Designing a minibinder for a SUI1 domain-containing protein

Target, from a SUI1 domain-containing protein of Megamimivirinae: MLETNTGIFNPMDEILKDNLTHTEKTHIKLIPRTKRKSMTIVEKIPERIDLNMLLKSMRQLLHCTGSIKENSDGKYIQFTGDHRIAIRDYFVQKSIVKSQDIIIHGW

Starting design, a minibinder of 91 residues: GIMEELKRKIKEILKKLLNAKKEERDYYVNKLGSAMIEFYFEVDDEDDYERLEKSYDPGPGYEIFNGNDPYPGPPNEEKVKEFIEILESVQ

Predicted starting complex, target first:
């Protein structure tokens, strides 16, 4: 009973669940500015997430400057430095998005 | 130039933050963060960059907010003054 659900909780259930709840992926981009200076941009954060609270937590965790910005495609957050991996890990750890719903870009 | 304009903008935001009500702080903190990011890209001297970052750094101390974690309490006027002195000294 539990083992059939747990051990054979099949990929089709995960695929269907992801398709039903997945409307867009979260993007984490690196924007190089100079040889030593770069910025990390996080776009398409789920709307249920309080961006001010997220920003405060991320500034403290990453020890970097950040801000919430908005463009025609919606709100995003920018951070000084290359924090793509740390941000991904935090988002997965806090269940903001699943690992498969994050796209990491480089420049 | 652009550096002096950014310094003026940052000082204006800090003045508003010092007078801000509790519910206005997130707005001015975000504005300050955005302006500071622009300013960091103009700062070339590593010692100046480090001094500025330590004075502004929102880490455990939250230097301009007197360490009121998890969210900034009222800004500390003495720390803001110290930050402005560093800001003005950067070339």
């Amino acid at each position: 009973m539990l083992e059939t659900n747990t051990g054979i909780f099949n990929p089709m259930d995960e695929i269907l669940k992801d398709n039903l709840t997945h409307t867009e992926k979260t993007h984490i981009k690196l924007i190089p500015r100079t040889k030593r200076k770069s910025m990390t941009i996080v776009e398409k954060i789920p709307e249920r997430i309080d961006l001010n609270m997220l920003l405060k937590s991320m500034r403290q965790l990453l020890h970097c400057t950040g801000s919430i910005k908005e463009n025609s495609d919606g709100k995003y957050i920018q951070f000084t430095g290359d924090h793509r991996i740390a941000i991904r890990d935090y988002f997965v750890q806090k269940s903001i998005v699943k690992s498969q719903d994050i796209i990491i870009h480089g420049w | 130039g652009i550096m002096e304009e950014l310094k003026r903008k940052i000082k204006e935001i800090l003045k508003k933050l010092l007078n801000a009500k509790k519910e206005e702080r997130d707005y001015y903190v975000n504005k300050l963060g955005s302006a500071m990011i622009e300013f960091y890209f103009e700062v070339d001297d590593e010692d100046d960059y480090e001094r500025l970052e330590k004075s502004y750094d929102p880490g455990p101390g939250y230097e301009i907010f007197n360490g009121n974690d998890p969210y900034p309490g009222p800004p500390n006027e003495e720390k803001v003054k110290e930050f402005i002195e560093i800001l003005e000294s950067v070339q």

The target site runs from a positively charged loop (Arg33, Arg36, Lys37), across strands and an adjoining loop (Met39, His63 to Lys69, Gln78, Thr80), to a helix bearing Lys56 and Arg59. Below, residues belong to the binder unless assigned to the target. All structures and binding outcomes are predictions, with no experimental measurements behind them.

Problem: Does binding survive Ser34Phe intact?

Solution: No, it is predicted to weaken. Ser34, in helix 2, grazes target Ser67, Lys69 and Gln78, and the variant cannot be placed reliably on the target. A phenyl ring may be too bulky here.

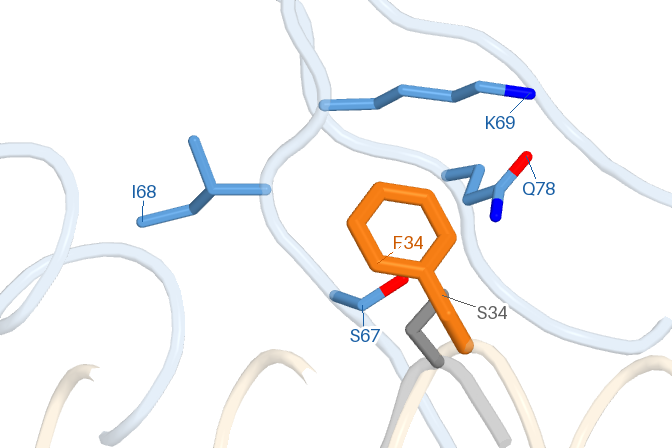
Ser34Phe near target Ser67, Lys69 and Gln78, with the old side chain gray, the new one orange and target residues blue. Each close-up shows one of several predicted models, with close polar atoms joined by dashes; the text counts only contacts that most of the models share.

Problem: How does Asp69Gln change affinity?

Solution: Predicted affinity stays about the same. This loop position goes from no steady contact to brushing target Gln60. Elsewhere, Asp44 gains a salt bridge to target Lys37, while Pro58 leaves target Arg59. The starting design stays.

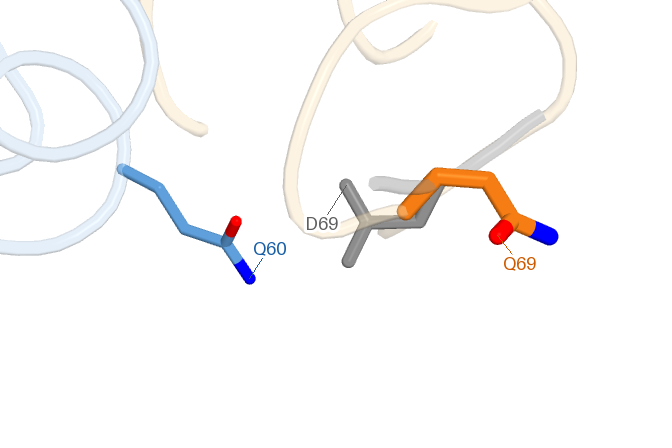
Asp69Gln near target Gln60.

Problem: Is Ile37Val/Phe41Val/Glu42Ser/Tyr62Phe affinity-enhancing, affinity-reducing or neutral?

Solution: Affinity-reducing, by prediction, with no dependable binding mode. In helix 2, Ile37 normally rests against target Thr65, Gly66, Gln78 and Thr80, and Phe41 against target Arg33, Lys37 and Met39. Valines may cover too little of that surface, though the four mutations are not separated.

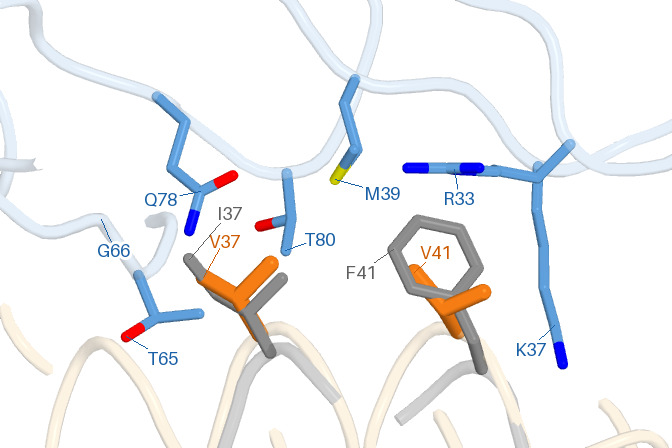
Ile37Val/Phe41Val near target Arg33, Met39, Thr65 and Thr80.

Problem: How should Glu53Lys/Glu63Ala/Asp69Tyr/Glu88Asp rank against the starting design?

Solution: Above it in predicted binding, making this the best design so far. Tyr69 lies against target Lys56, and Lys53 in helix 3 grazes target His63 and Cys64; neither position had a steady contact before. Positions 63 and 88 still have none. An aromatic ring suits lysine's long side chain, but no single mutation can take the credit.

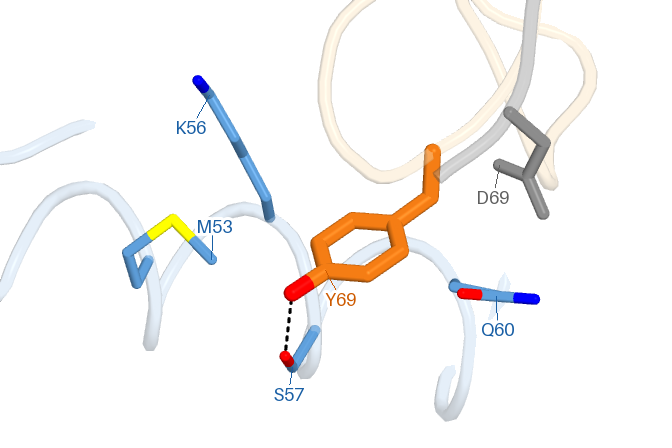
Asp69Tyr near target Met53, Lys56 and Gln60.

Problem: Is Gly33Asp/Ser34Asp/Phe41Tyr/Tyr69Phe an upgrade?

Solution: No, it is a large predicted downgrade, with no reliable complex. Gly33 sits close to target Thr65, Gly66 and Ser67, and Ser34 hydrogen-bonds to that serine. Two aspartates may crowd this uncharged patch, although the other mutations could contribute.

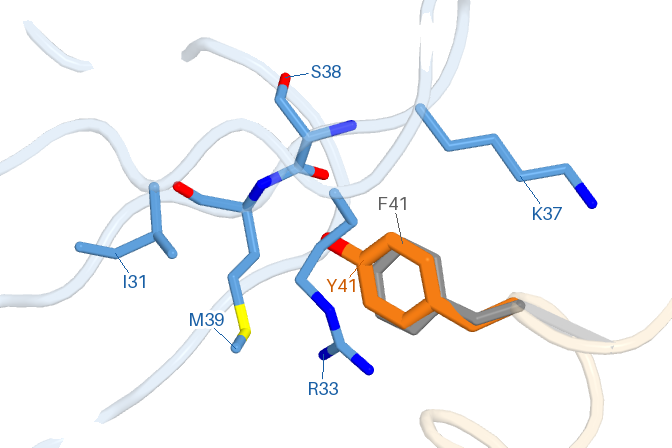
Phe41Tyr, overlaid on the earlier design's pose, near target Arg33, Lys37 and Met39.

Problem: Does binding survive Ala63Glu intact?

Solution: Yes, and it is predicted to improve, so the restored glutamate is kept. Neither side chain at this helix 4 position steadily touches the target. Elsewhere, Asp57 gains contact with target Cys64, and Pro58 with target Arg59 and His63, while Asp57 and Tyr62 lose target Arg59. Negative charge may suit the positive site, but no direct contact explains the gain.

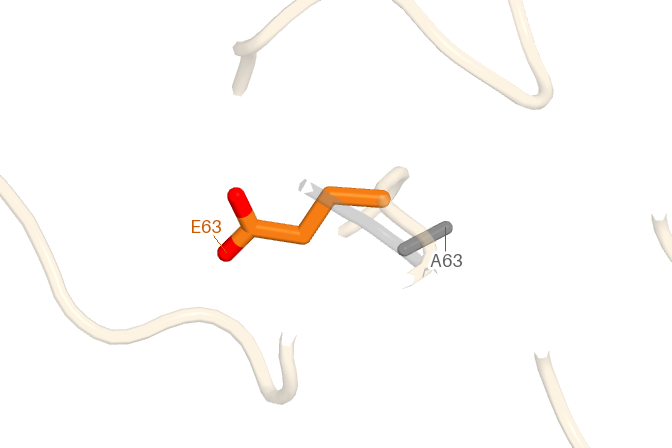
Ala63Glu, with no target residue close enough to draw.

Problem: How does Asn30Trp/Asp57Leu change affinity?

Solution: It sharply lowers predicted affinity and leaves the binder's placement uncertain. Asn30 in helix 2 normally hydrogen-bonds to the backbone of target Ile68, and Asp57 in helix 3 meets target Cys64. Tryptophan may be too large to preserve that bond, and leucine removes a potentially useful charge.

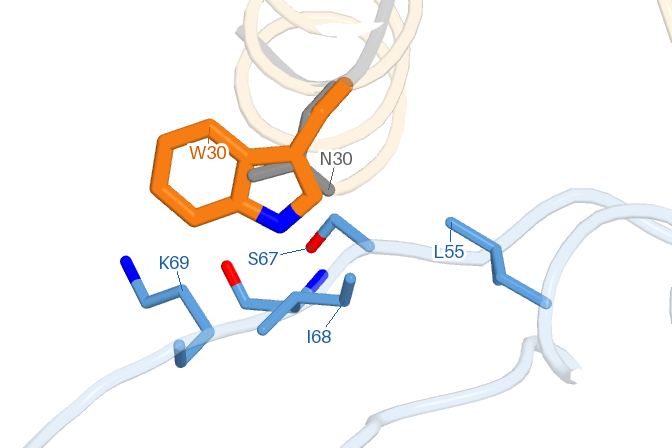
Asn30Trp, overlaid on the earlier design's pose, near target Ser67 and Ile68.

Problem: Is Pro58Tyr/Asn66Gln affinity-enhancing, affinity-reducing or neutral?

Solution: Affinity-enhancing in the model, and both mutations carry forward. Position 58, in helix 3, trades contacts with target Arg59 and Gln60 and a backbone hydrogen bond to target His63 for packing against that histidine. Tyr40 and Tyr56 gain hydrogen bonds to target Thr65 and Arg59, respectively. Position 66 makes no steady contact either way, so the new ring is the likelier, though unproven, contributor.

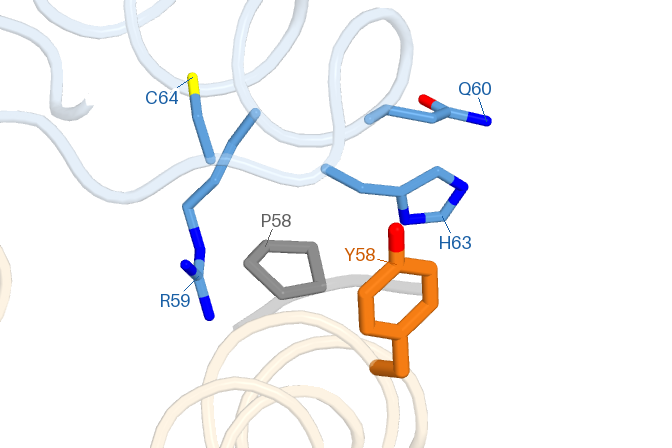
Pro58Tyr near target Arg59, Gln60 and His63.

Problem: How should Ser34Phe rank against this updated design?

Solution: Below it in predicted binding. Phenylalanine replaces serine's light contacts with packing against target Lys69, but Tyr40 loses target Thr80 and Asp57 loses a backbone hydrogen bond to target His63. Losses in two backgrounds suggest that bulk here disturbs the wider fit.

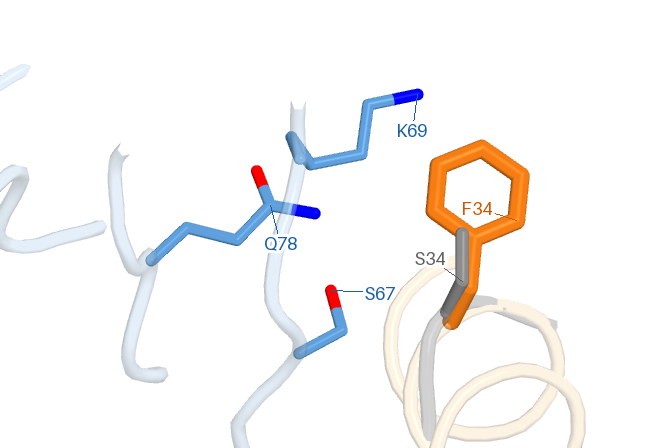
Ser34Phe near target Ser67, Lys69 and Gln78.

Problem: Is Gly33Arg/Phe65Asn an upgrade?

Solution: No, it is a steep predicted downgrade, without a trustworthy binding mode. Phe65 in helix 4 has no steady target contact, whereas Gly33 skims the target around Gly66. As with aspartate, there may be little room for a side chain at position 33, though neither mutation is tested alone.

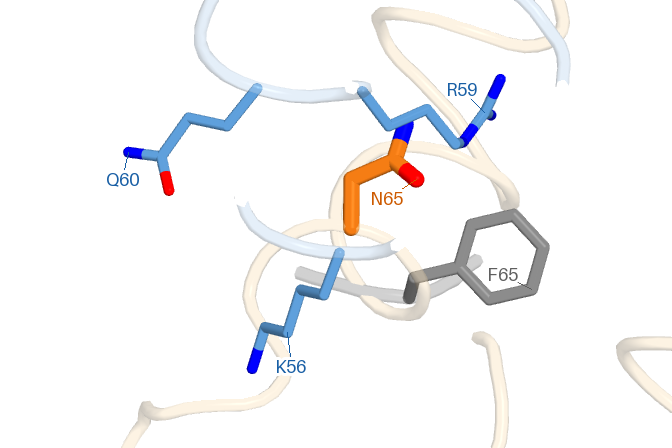
Phe65Asn, overlaid on the earlier design's pose, near target Lys56, Arg59 and Gln60.

Problem: Does binding survive Val43Pro/Tyr49Arg intact?

Solution: Yes, predicted binding is about the same, and the variant is not kept. Loop residue 43 loses its backbone hydrogen bond to target Lys37, and Arg49 in helix 3 puts a like charge beside that lysine, where tyrosine had packed. Both changes look unfavorable, so these contacts do not explain the tolerance.

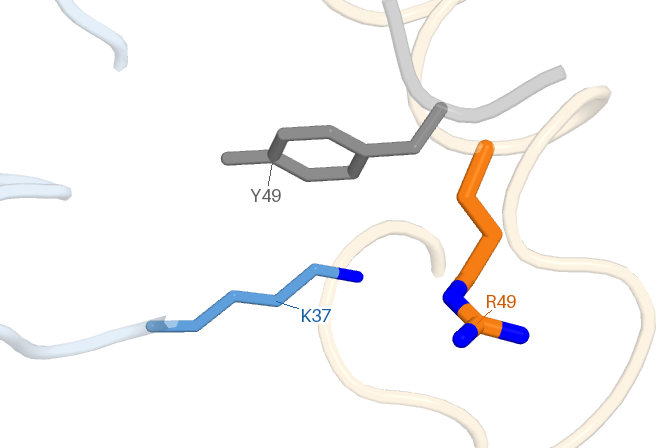
Tyr49Arg near target Lys37.

Problem: How does Glu46Asn/Tyr49Phe change affinity?

Solution: It leaves predicted affinity roughly unchanged, and the best design so far stays. Position 46 loses its salt bridge to target Arg36, and position 49 no longer rests on target Lys37. These helix 3 contacts appear dispensable.

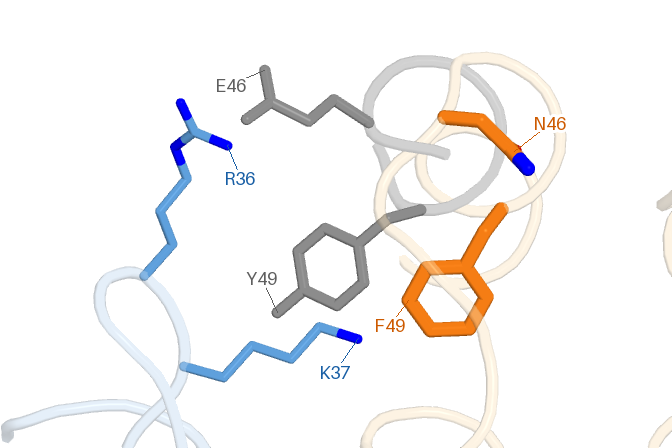
Glu46Asn/Tyr49Phe near target Arg36 and Lys37.

Problem: Is Phe41Tyr/Tyr56Arg affinity-enhancing, affinity-reducing or neutral?

Solution: Strongly affinity-reducing, as computed. Tyr41 retains phenylalanine's packing and adds a hydrogen bond to the backbone of target Ser38. Arg56, in helix 3, bonds to the backbone of target Cys64 but gives up tyrosine's contacts with target Arg59 and Thr65. Asp57 also loses its salt bridge to target Arg59. Replacing a ring with positive charge near that arginine is the likelier cause.

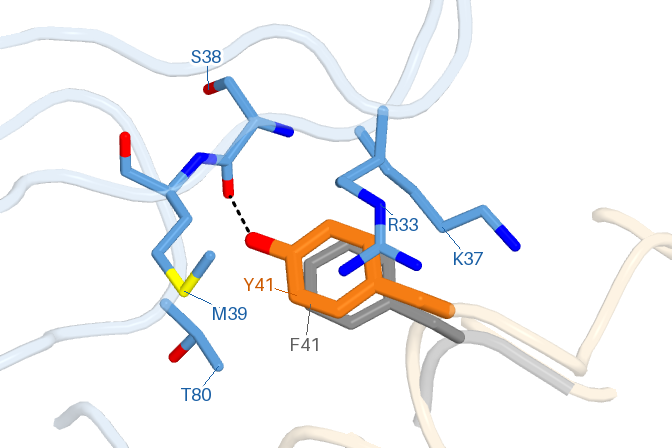
Phe41Tyr near target Arg33, Lys37, Ser38 and Met39.

Problem: How should Asn30His/Tyr40Ser/Tyr56Trp/Tyr62Gln rank against the best design so far?

Solution: Far below it in predicted binding, with no reliable placement. All four original residues engage the target: Asn30 at target Ile68, Tyr40 at target Thr65 and Thr80, and Tyr56 and Tyr62 at target Arg59. Altering them together probably disrupts both packing and hydrogen bonding.

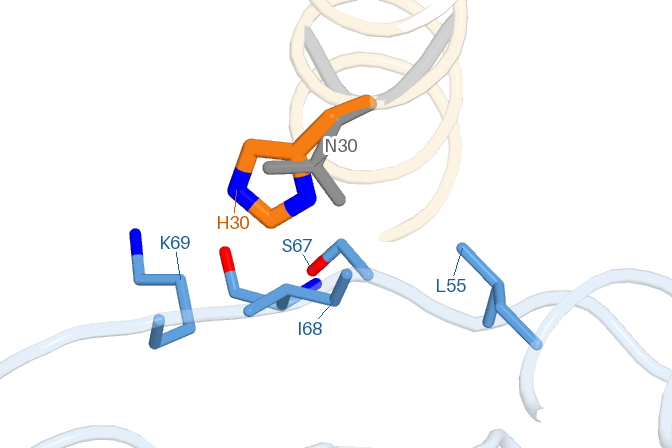
Asn30His, overlaid on the earlier design's pose, near target Ser67 and Ile68.

Problem: Is Ile37Leu/Phe41Met/Tyr56Gln/Tyr58Ala an upgrade?

Solution: No, the modelled downgrade is large. Leu37 loses target Thr65 and Gly66, Met41 loses target Lys37, Gln56 loses target Arg59, and Ala58 loses target His63. Even the two mutations that retain sizeable hydrophobic side chains shed contacts, suggesting that shape matters too.

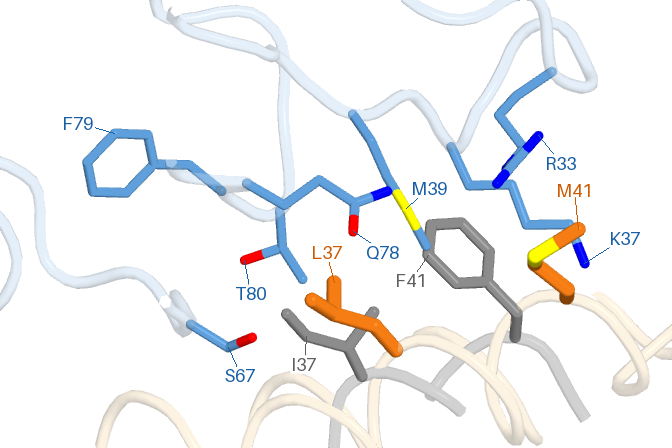
Ile37Leu/Phe41Met near target Arg33, Met39, Gln78 and Thr80.

Problem: Does binding survive Asp26Glu/Ser34Asp/Tyr40Ala/Phe41Tyr intact?

Solution: No, it is predicted to weaken greatly, and no convincing complex emerges. These helix 2 mutations lengthen the acid beside target Asn52, add charge near target Ser67, remove the ring covering target Thr65 and Thr80, and add a hydroxyl near target Met39. Losing the ring is plausibly costly, but its share is unknown.

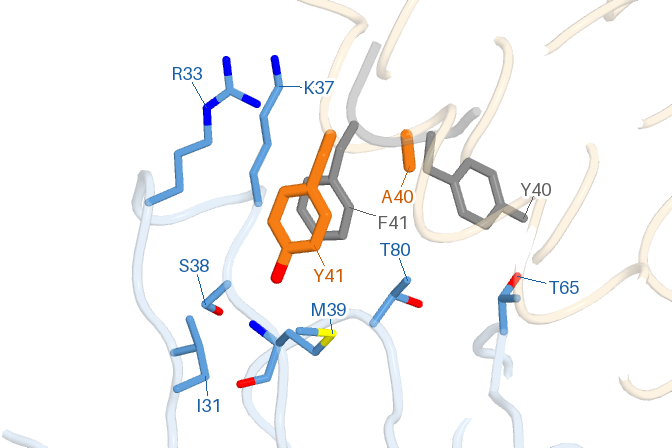
Tyr40Ala/Phe41Tyr near target Lys37, Met39, Thr65 and Thr80.

Problem: How does Asp26Thr/Tyr40Ala/Tyr49Lys/Tyr71Phe change affinity?

Solution: It greatly lowers predicted affinity, leaving the binding mode unresolved. Asp26 normally meets target Asn52, and Tyr71 grazes target Met53 and Lys56. More suspect are the repeated loss of Tyr40 and a positive Lys49 where tyrosine lay against target Lys37.

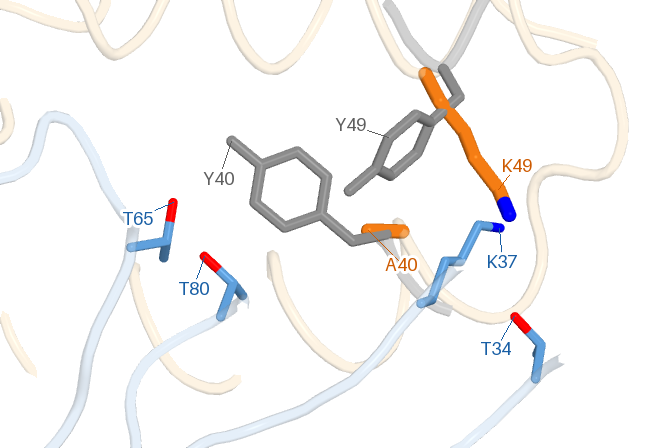
Tyr40Ala/Tyr49Lys, overlaid on the earlier design's pose, near target Lys37, Thr65 and Thr80.

Problem: Is Tyr49Arg alone affinity-enhancing, affinity-reducing or neutral?

Solution: Strongly affinity-reducing, by prediction. Arginine still touches target Lys37 but brings like charge close to it and to target Arg36, while Tyr40 loses its hydrogen bonds to the target. Repulsion is plausible but would have to depend on context, since the same mutation is tolerated alongside Val43Pro.

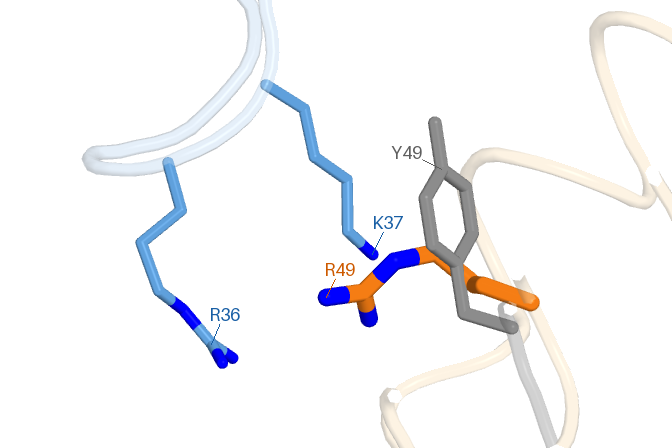
Tyr49Arg near target Arg36 and Lys37.

The best design overall carries Glu53Lys/Pro58Tyr/Asn66Gln/Asp69Tyr/Glu88Asp and ranks far above the start in predicted binding, with a confidently modelled interface.

Final sequence: GIMEELKRKIKEILKKLLNAKKEERDYYVNKLGSAMIEFYFEVDDEDDYERLKKSYDYGPGYEIFQGNYPYPGPPNEEKVKEFIEILDSVQ

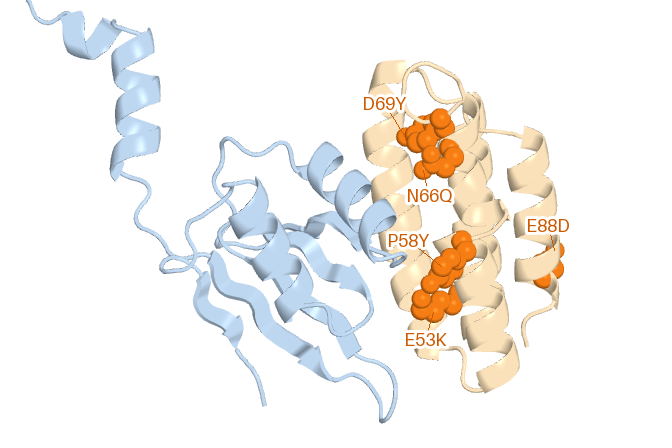
The final complex, with the target pale blue, the binder pale orange and side chains that differ from the start as orange spheres.

The predictions favor a closely fitted helix 2: Asn30 bonding to the backbone of target Ile68, branched Ile37 against the target strands, Tyr40 over target Thr65 and Thr80, and aromatic Phe41 against target Arg33, Lys37 and Met39. In helix 3, they favor Tyr56 and an acidic Asp57 at target Arg59, with a ring at position 58 against target His63. Glutamate is preferred to alanine at binder position 63, while the Glu46 salt bridge seems optional.

They argue against bulk or charge at positions 33 and 34, smaller side chains at 37, 40 and 41, and, in most variants, positive charge at 49 or 56. Only the warnings against Ser34Phe and Tyr49Arg rest on single mutations; the others are inferred from combinations.